Researcher: The target is a septum formation family protein from Streptosporangiaceae, possibly a single domain of it.

Target sequence: MAEAECWSGLLVMAGDASAGRVGCEETHYWETYAVATLPSDVSTHVQQVVEKNPTVKKVCASRIMLASRYGDARKIAAGKWRSTVLPPSKQQFADGDRTYRCLGGILGPEETGTLFRPS

Starting antibody Fv: VH: EVQLLESGGGLVQPGGSLRLSCAASGFTLSEFNMAWVRQAPGKGLEWVSRISWDGSSTHYADSVKGRFTISRDNSKNTLYLQMNSLRAEDTAVYYCAGAKTSLSLLTSLYILEVYEHWGQGTLVTVSS VL: DIQMTQSPSSLSASVGDRVTITCRASQSINEFLAWYQQKPGKAPKLLIYKASSLYTGVPSRFSGSGSGTEFSLTISGLQPDDFATYYCQQLNRLPYTFGQGTKVEIK

Predicted structure:
Amino acid sequence: MAEAECWSGLLVMAGDASAGRVGCEETHYWETYAVATLPSDVSTHVQQVVEKNPTVKKVCASRIMLASRYGDARKIAAGKWRSTVLPPSKQQFADGDRTYRCLGGILGPEETGTLFRPS
Amino acid sequence: EVQLLESGGGLVQPGGSLRLSCAASGFTLSEFNMAWVRQAPGKGLEWVSRISWDGSSTHYADSVKGRFTISRDNSKNTLYLQMNSLRAEDTAVYYCAGAKTSLSLLTSLYILEVYEHWGQGTLVTVSS
Amino acid sequence: DIQMTQSPSSLSASVGDRVTITCRASQSINEFLAWYQQKPGKAPKLLIYKASSLYTGVPSRFSGSGSGTEFSLTISGLQPDDFATYYCQQLNRLPYTFGQGTKVEIK
């Protein structure tokens, strides 16, 4: 399995999104549950536009997040989960990077450990 | 045009209490994570507290935990700081500051805040 | 808490000079650093976010660089309006700590 990716938070400013990568044993708010390539019809890095794209919505769908849970994370009620989309940054997109991530987290305090991957 | 205006500062004796207000105009406060930042006379900036756009998440500097309470009333477009058990080292100009996130982000999970809007400050003096 | 150390604490410079202010973090903050300008009696103003991104309306003579633990703010061609105190702030982890400030004075 791919190594777990954990993020301290998400900054969106003028549509440009970035997230602070941290070790999964440190406190964090988000963990990656999917990584994919932006469809060719996506011509922007703007987070609000990317997250509404039909293909991106399917890849990052809540059912995919819930199905991707590992271990005791599967016991946490579906209603406590949140998901969002992390597109490439403005600079990354300008440089040809089309990789986006689906991020999942639990409503409440900061987390430690992994939710979608063995540690 | 976004404007933030602090009020409620003044002179208070040690052990006393004050409630600061920060009134927002030209924008909807519920679109912003908000913070208080203070500056003692002749000193640098010190982050004090933050509150998420919906009020669900609050954080405090260790120096004020248990004594200060940040709150917001989005229906009144106003941010508050209740300060109790005031000490001489709390003497400072108190600024409110706002960080606008993506309008499509409705979660209180992120903690990365860039303060792009600041009020002009209100002075709190704690002295015998 | 992440400690932010600015240097120098003050500097004297002439109009037209290039000045560089540095900011060091006690642990990695990735690129999540902001720079602010503050004039006496005024609120801080945001100059740079995400280490190198220029905020709207800020003159292009201001630039930021760095990642990890070492960051700098450079003013190329110092103007009279630039004599102020400058602060860095890390935004990677609560509490969002500031550097102690750098006062830029006219020579």
């Amino acid at each position: 399995m791919a190594e777990a990716e954990c993020w301290s938070g998400l900054l969106v400013m003028a549509g440009d999104a970035s997230a602070g990568r941290v070790g999964c044993e440190e406190t964090h708010y988000w963990e990656t549950y999917a990584v994919a390539t932006l469809p060719s019809d996506v011509s922007t890095h703007v987070q609000q536009v990317v997250e509404k794209n039909p293909t991106v919505k399917k890849v990052c769908a809540s059912r995919i997040m819930l199905a991707s849970r590992y271990g005791d994370a599967r016991k946490i009620a579906a209603g406590k989960w949140r998901s969002t989309v992390l597109p490439p940054s403005k600079q990354q997109f300008a440089d040809g990077d089309r990789t986006y991530r689906c991020l999942g987290g639990i409503l409440g305090p900061e987390e430690t450990g992994t939710l979608f991957r063995p540690s | 045009e976004v404007q933030l205006l602090e009020s409620g500062g003044g002179l208070v004796q040690p052990g006393g209490s004050l409630r600061l207000s920060c009134a927002a105009s030209g924008f909807t406060l519920s679109e912003f994570n908000m913070a208080w930042v203070r500056q003692a006379p002749g000193k640098g900036l010190e982050w004090v507290s933050r509150i998420s756009w919906d009020g669900s998440s609050t954080h405090y500097a260790d120096s004020v935990k248990g004594r200060f309470t940040i709150s917001r009333d989005n229906s009144k477009n106003t941010l508050y700081l209740q300060m109790n058990s005031l000490r001489a080292e709390d003497t400072a100009v108190y600024y409110c500051a706002g960080a606008k996130t993506s309008l499509s982000l409705l979660t209180s999970l992120y903690i990365l805040e860039v303060y792009e809007h600041w009020g002009q400050g209100t002075l709190v003096t704690v002295s015998s | 808490d992440i400690q932010m150390t600015q240097s120098p604490s003050s500097l004297s410079a002439s109009v037209g000079d290039r000045v560089t202010i540095t900011c060091r973090a006690s642990q990695s903050i990735n690129e999540f650093l902001a720079w602010y300008q503050q004039k006496p009696g005024k609120a801080p103003k945001l100059l740079i976010y995400k280490a190198s991104s220029l905020y709207t309306g800020v003159p292009s003579r201001f630039s930021g660089s760095g990642s990890g633990t070492e960051f700098s703010l450079t003013i190329s061609g110092l103007q009279p309006d630039d004599f102020a105190t400058y602060y860095c702030q890390q935004l990677n982890r609560l509490p969002y700590t500031f550097g102690q400030g750098t006062k830029v004075e006219i020579k």

Modeller: All the structures and binding outcomes here come from computation, not from measurement.

Researcher: Numbering sequentially along each chain, what does heavy-chain S108V do?

Modeller: This CDR-H3 serine only grazes target L107. Computed binding is essentially unchanged, so the starting design remains the reference. Valine makes no lasting contact, suggesting the position contributes little.

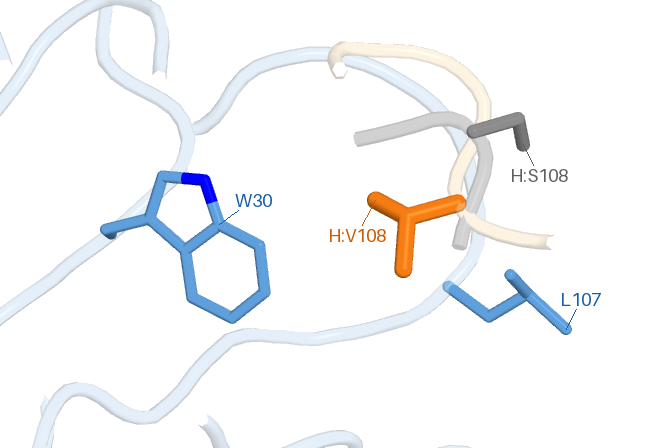
Heavy-chain S108V near target W30 and L107, with the old side chain gray, the new one orange and target residues blue. Each close-up shows one of several predicted models, with close polar atoms joined by dashes; the text follows the consensus of the predictions, so the two can differ.

Researcher: What about heavy-chain S102K/V114Y?

Modeller: Both lie in CDR-H3, where S102 rests against target V12 and Q48, and V114 against target L11 and M13. The mutant underperforms in silico. It has no reliable pose; either larger side chain might crowd its site.

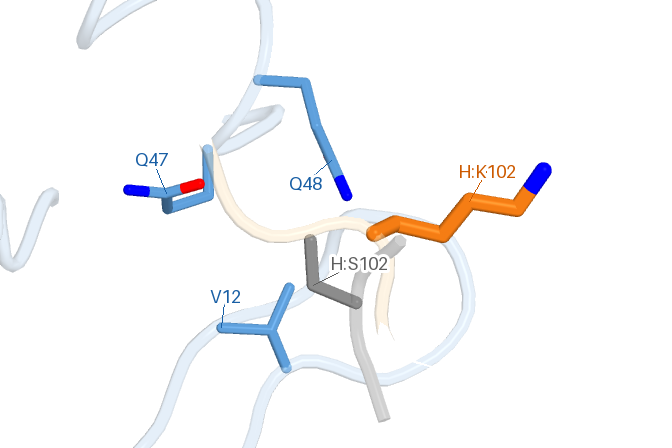
Heavy-chain S102K with target V12, Q47 and Q48.

Researcher: And heavy-chain S102R alone?

Modeller: Again this replaces the serine beside target V12 and Q48. Computed binding goes down. The binding geometry is uncertain, but a long, charged side chain may fit poorly where serine sits.

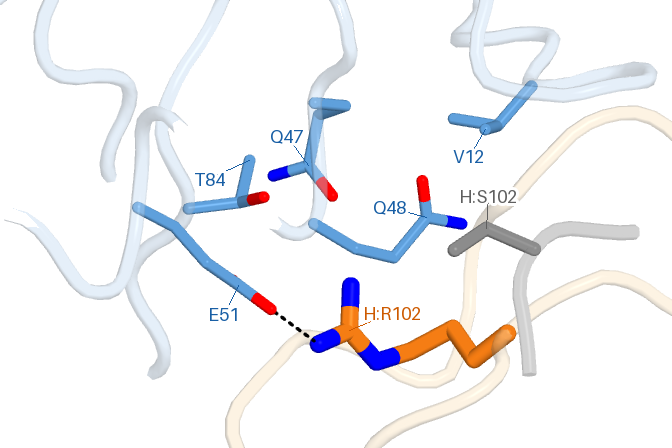
Heavy-chain S102R with target V12, Q47, Q48, E51 and T84.

Researcher: How does heavy-chain S102N/L112Y fare?

Modeller: The same serine changes, along with a CDR-H3 leucine lying along the target's G9, L10 and L11 strand. The predicted effect is negative. No dependable pose emerges, and either swap could be responsible, though every replacement of S102 so far adds size.

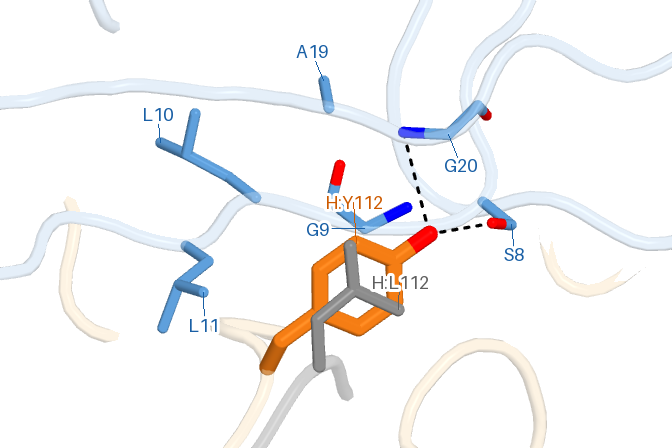
Heavy-chain L112Y with target S8 to L11, A19 and G20.

Researcher: What happens with heavy-chain T107F/E116W?

Modeller: In CDR-H3, T107 brushes target R82 and E116 leans on target M13. The modelled interaction gets much weaker. Two new aromatic side chains might disturb the loop, but without a trustworthy pose that is conjecture.

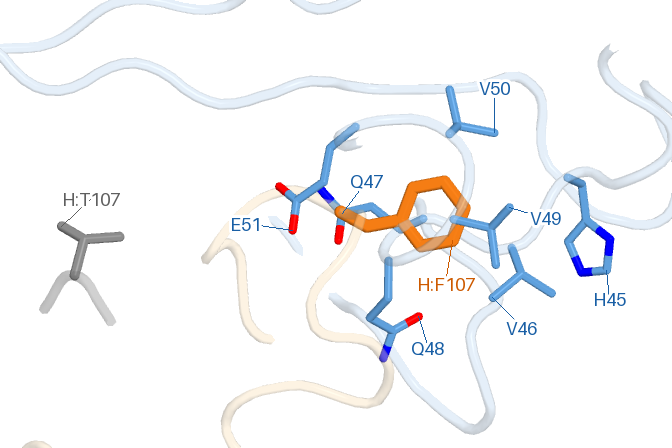
Heavy-chain T107F, overlaid on the reference pose, with target H45 to E51.

Researcher: And heavy-chain I111V?

Modeller: This CDR-H3 isoleucine has no persistent target contact. The mutant comes out behind in the prediction. Its placement is uncertain, and contacts don't explain the loss; the missing methyl group may help support the loop.

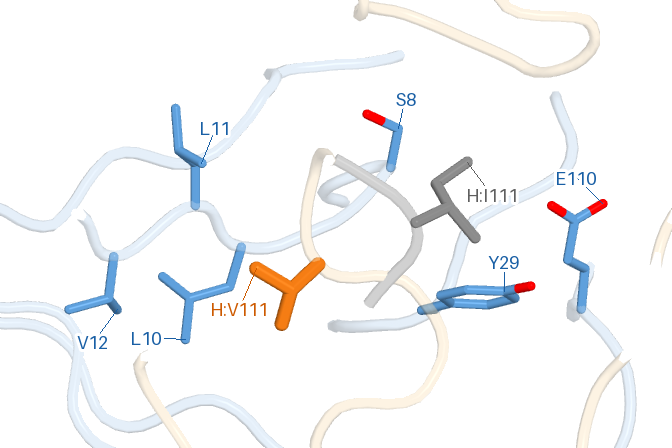
Heavy-chain I111V, overlaid on the reference pose, with target S8, L10, V12, Y29 and E110.

Researcher: What does heavy-chain V114F do?

Modeller: The valine sits against target L11 and M13. Computed binding goes down. The pose is unresolved, but together with the tyrosine mutant, this suggests a hydrophobic spot too tight for a ring.

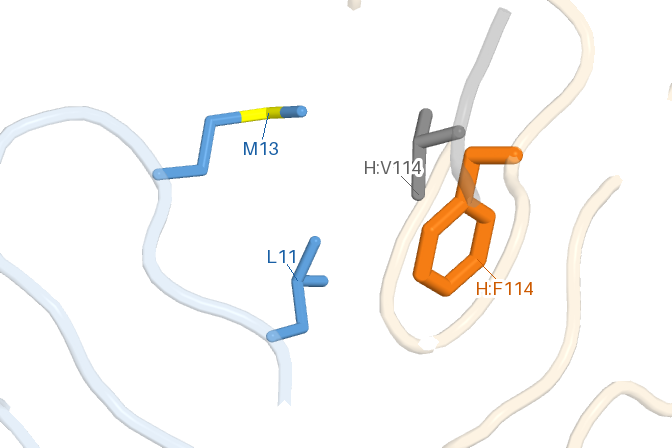
Heavy-chain V114F with target L11 and M13.

Researcher: How about heavy-chain T101W?

Modeller: T101, early in CDR-H3, has no regular contact with the target. The predicted effect is strongly negative. With no credible pose, contacts give no explanation, though tryptophan could distort the loop's base.

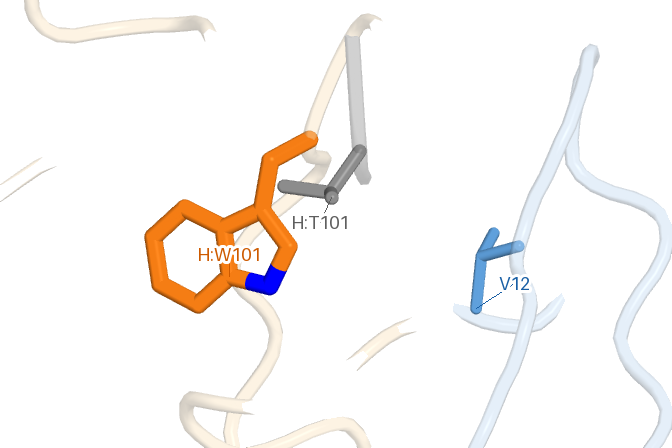
Heavy-chain T101W, overlaid on the reference pose, with target V12.

Researcher: What about heavy-chain L109E with light-chain Y49W?

Modeller: The CDR-H3 leucine packs against target W30, R82 and L107, and the framework tyrosine against target M13. The pair underperforms in silico, so the reference is still the starting design. The pose is unreliable. Charge in a largely hydrophobic patch could be costly, as could the bigger ring.

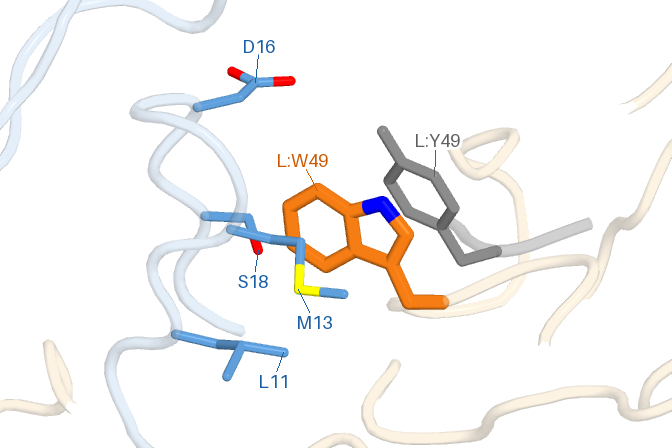
Light-chain Y49W with target L11, M13, D16 and S18.

Researcher: What does heavy-chain Y110G do?

Modeller: This CDR-H3 tyrosine only skims target G9, L10, Y29 and W30. The modelled interaction gets stronger, and the mutant becomes the reference. Glycine's backbone hydrogen-bonds to the backbone of target L10 and also to target W30. Removing the ring probably lets the loop settle against the strand.

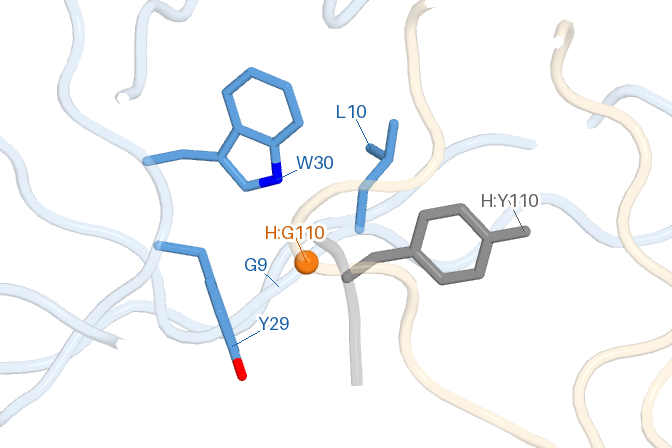
Heavy-chain Y110G with target G9, L10, Y29 and W30.

Researcher: On that background, what about heavy-chain L109F?

Modeller: The leucine now lies against target Y29, W30, G105 and I106. The mutant outperforms the reference in silico and replaces it. Phenylalanine contacts target L107 and G108 instead. Its broad nonpolar face may cover this surface better, which also fits the earlier glutamate result.

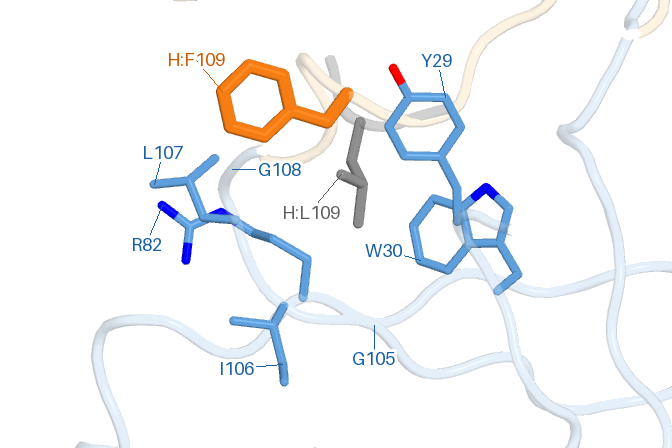
Heavy-chain L109F with target Y29, W30, R82 and G105 to G108.

Researcher: And heavy-chain T107P/G110S?

Modeller: T107 lightly touches target W30, while G110 makes those backbone hydrogen bonds. Computed binding goes down sharply, so neither swap is kept. Neither new residue holds a contact, and light-chain N92 and R93 lose their bonds to target S8 and E26. New packing appears elsewhere, including heavy-chain L105 on target T84 and heavy-chain L106 on target R82. Position 110 may have no room for a side chain, although proline could also bend the loop unfavorably.

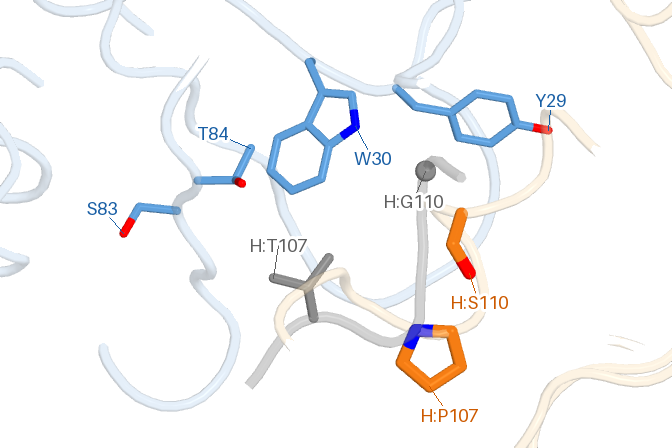
Heavy-chain T107P/G110S with target Y29, W30, S83 and T84.

Researcher: How does heavy-chain L103Y/L112I compare?

Modeller: L103, in CDR-H3, has no stable contact. L112 packs along target G9 to L11 and shares a backbone hydrogen bond with target L10. The predicted effect is neutral, and the reference stays. Tyrosine just reaches target V12, Q47 and Q48, isoleucine preserves the leucine's contacts, and light-chain K50 gains target L11. Either aliphatic side chain seems to serve at 112.

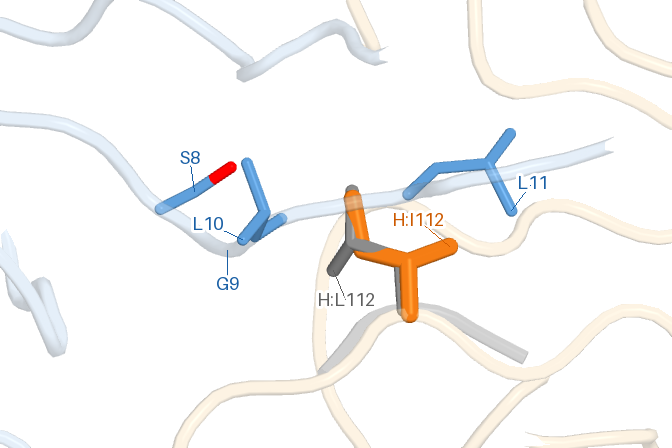
Heavy-chain L112I with target S8, G9, L10 and L11.

Researcher: What happens with heavy-chain L105I/T107D?

Modeller: L105, in CDR-H3, makes no consistent contact, and T107 grazes target W30. This mutant comes out far ahead in the prediction and is the new reference. Isoleucine packs against target W30 and T84, and aspartate forms a salt bridge with target R82.

The pose also shifts. Heavy-chain F109 gains target R82 and light-chain Y55 gains target M13, while light-chain N30, F32 and N92 lose contacts with target R21, S18 and S8, respectively. Charge pairing, which phenylalanine and proline cannot offer at 107, plausibly helps, but the credit belongs to the two swaps together.

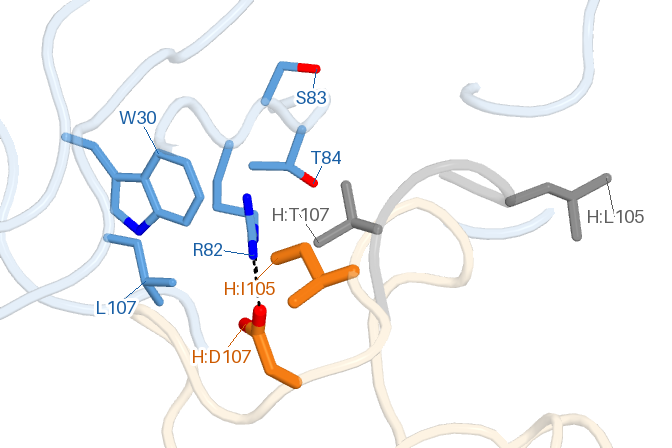
Heavy-chain L105I/T107D, with the old binder overlaid on the new pose, beside target W30, R82, S83, T84 and L107.

Researcher: And heavy-chain L106P with light-chain L91I?

Modeller: These leucines, in CDR-H3 and CDR-L3, both lack a lasting target contact. The predicted effect is positive, and both swaps are kept. Proline rests on target R82 and isoleucine on target L11. Light-chain N30 also gains packing on target G20, and light-chain R93 a hydrogen bond to target T27. Proline may stiffen the loop while isoleucine fills a gap, but their contributions cannot be separated.

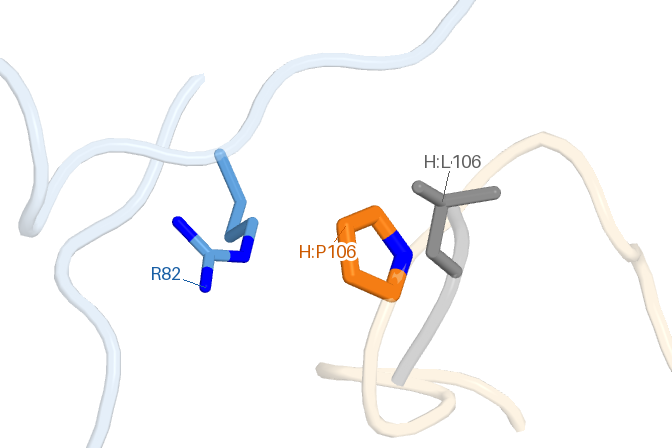
Heavy-chain L106P with target R82.

Researcher: Which design is best overall?

Modeller: That last mutant, carrying heavy-chain L105I/L106P/T107D/L109F/Y110G and light-chain L91I. Its modelled interaction is much stronger than the starting design's, and its interface is predicted with confidence.

Final design: VH: EVQLLESGGGLVQPGGSLRLSCAASGFTLSEFNMAWVRQAPGKGLEWVSRISWDGSSTHYADSVKGRFTISRDNSKNTLYLQMNSLRAEDTAVYYCAGAKTSLSIPDSFGILEVYEHWGQGTLVTVSS VL: DIQMTQSPSSLSASVGDRVTITCRASQSINEFLAWYQQKPGKAPKLLIYKASSLYTGVPSRFSGSGSGTEFSLTISGLQPDDFATYYCQQINRLPYTFGQGTKVEIK

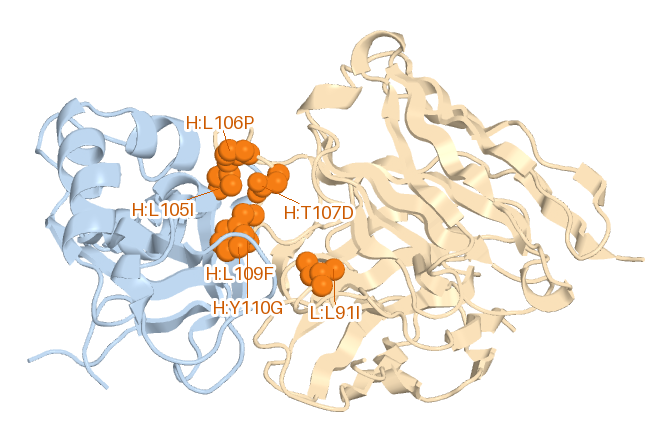
The final complex, with the target pale blue, the binder pale orange and side chains that differ from the start as orange spheres.

Researcher: What does this target want from a binder?

Modeller: The predictions favor a CDR-H3 lying close along the target's G9 to M13 strand. That means glycine at heavy-chain 110, leucine or isoleucine at 112, both backbone-bonded to target L10, and compact valine at 114. Around target W30 and R82, they favor phenylalanine at heavy-chain 109, with isoleucine, proline and aspartate at 105 to 107 supplying packing and a salt bridge.

Light-chain F32 and I91 cover target L11, and light-chain Y49 and Y55 cover target M13. Polar contacts complete the modelled interface, including heavy-chain S104 with target E51, light-chain K50 with target D16, and light-chain R93 with target E110.

In the heavy chain, the predictions argue against bulk at 101 and 102, rings at 114 and shortening I111. Glutamate at 109, tyrosine at 112 and serine at 110 are also suspect, though each appears only alongside another swap.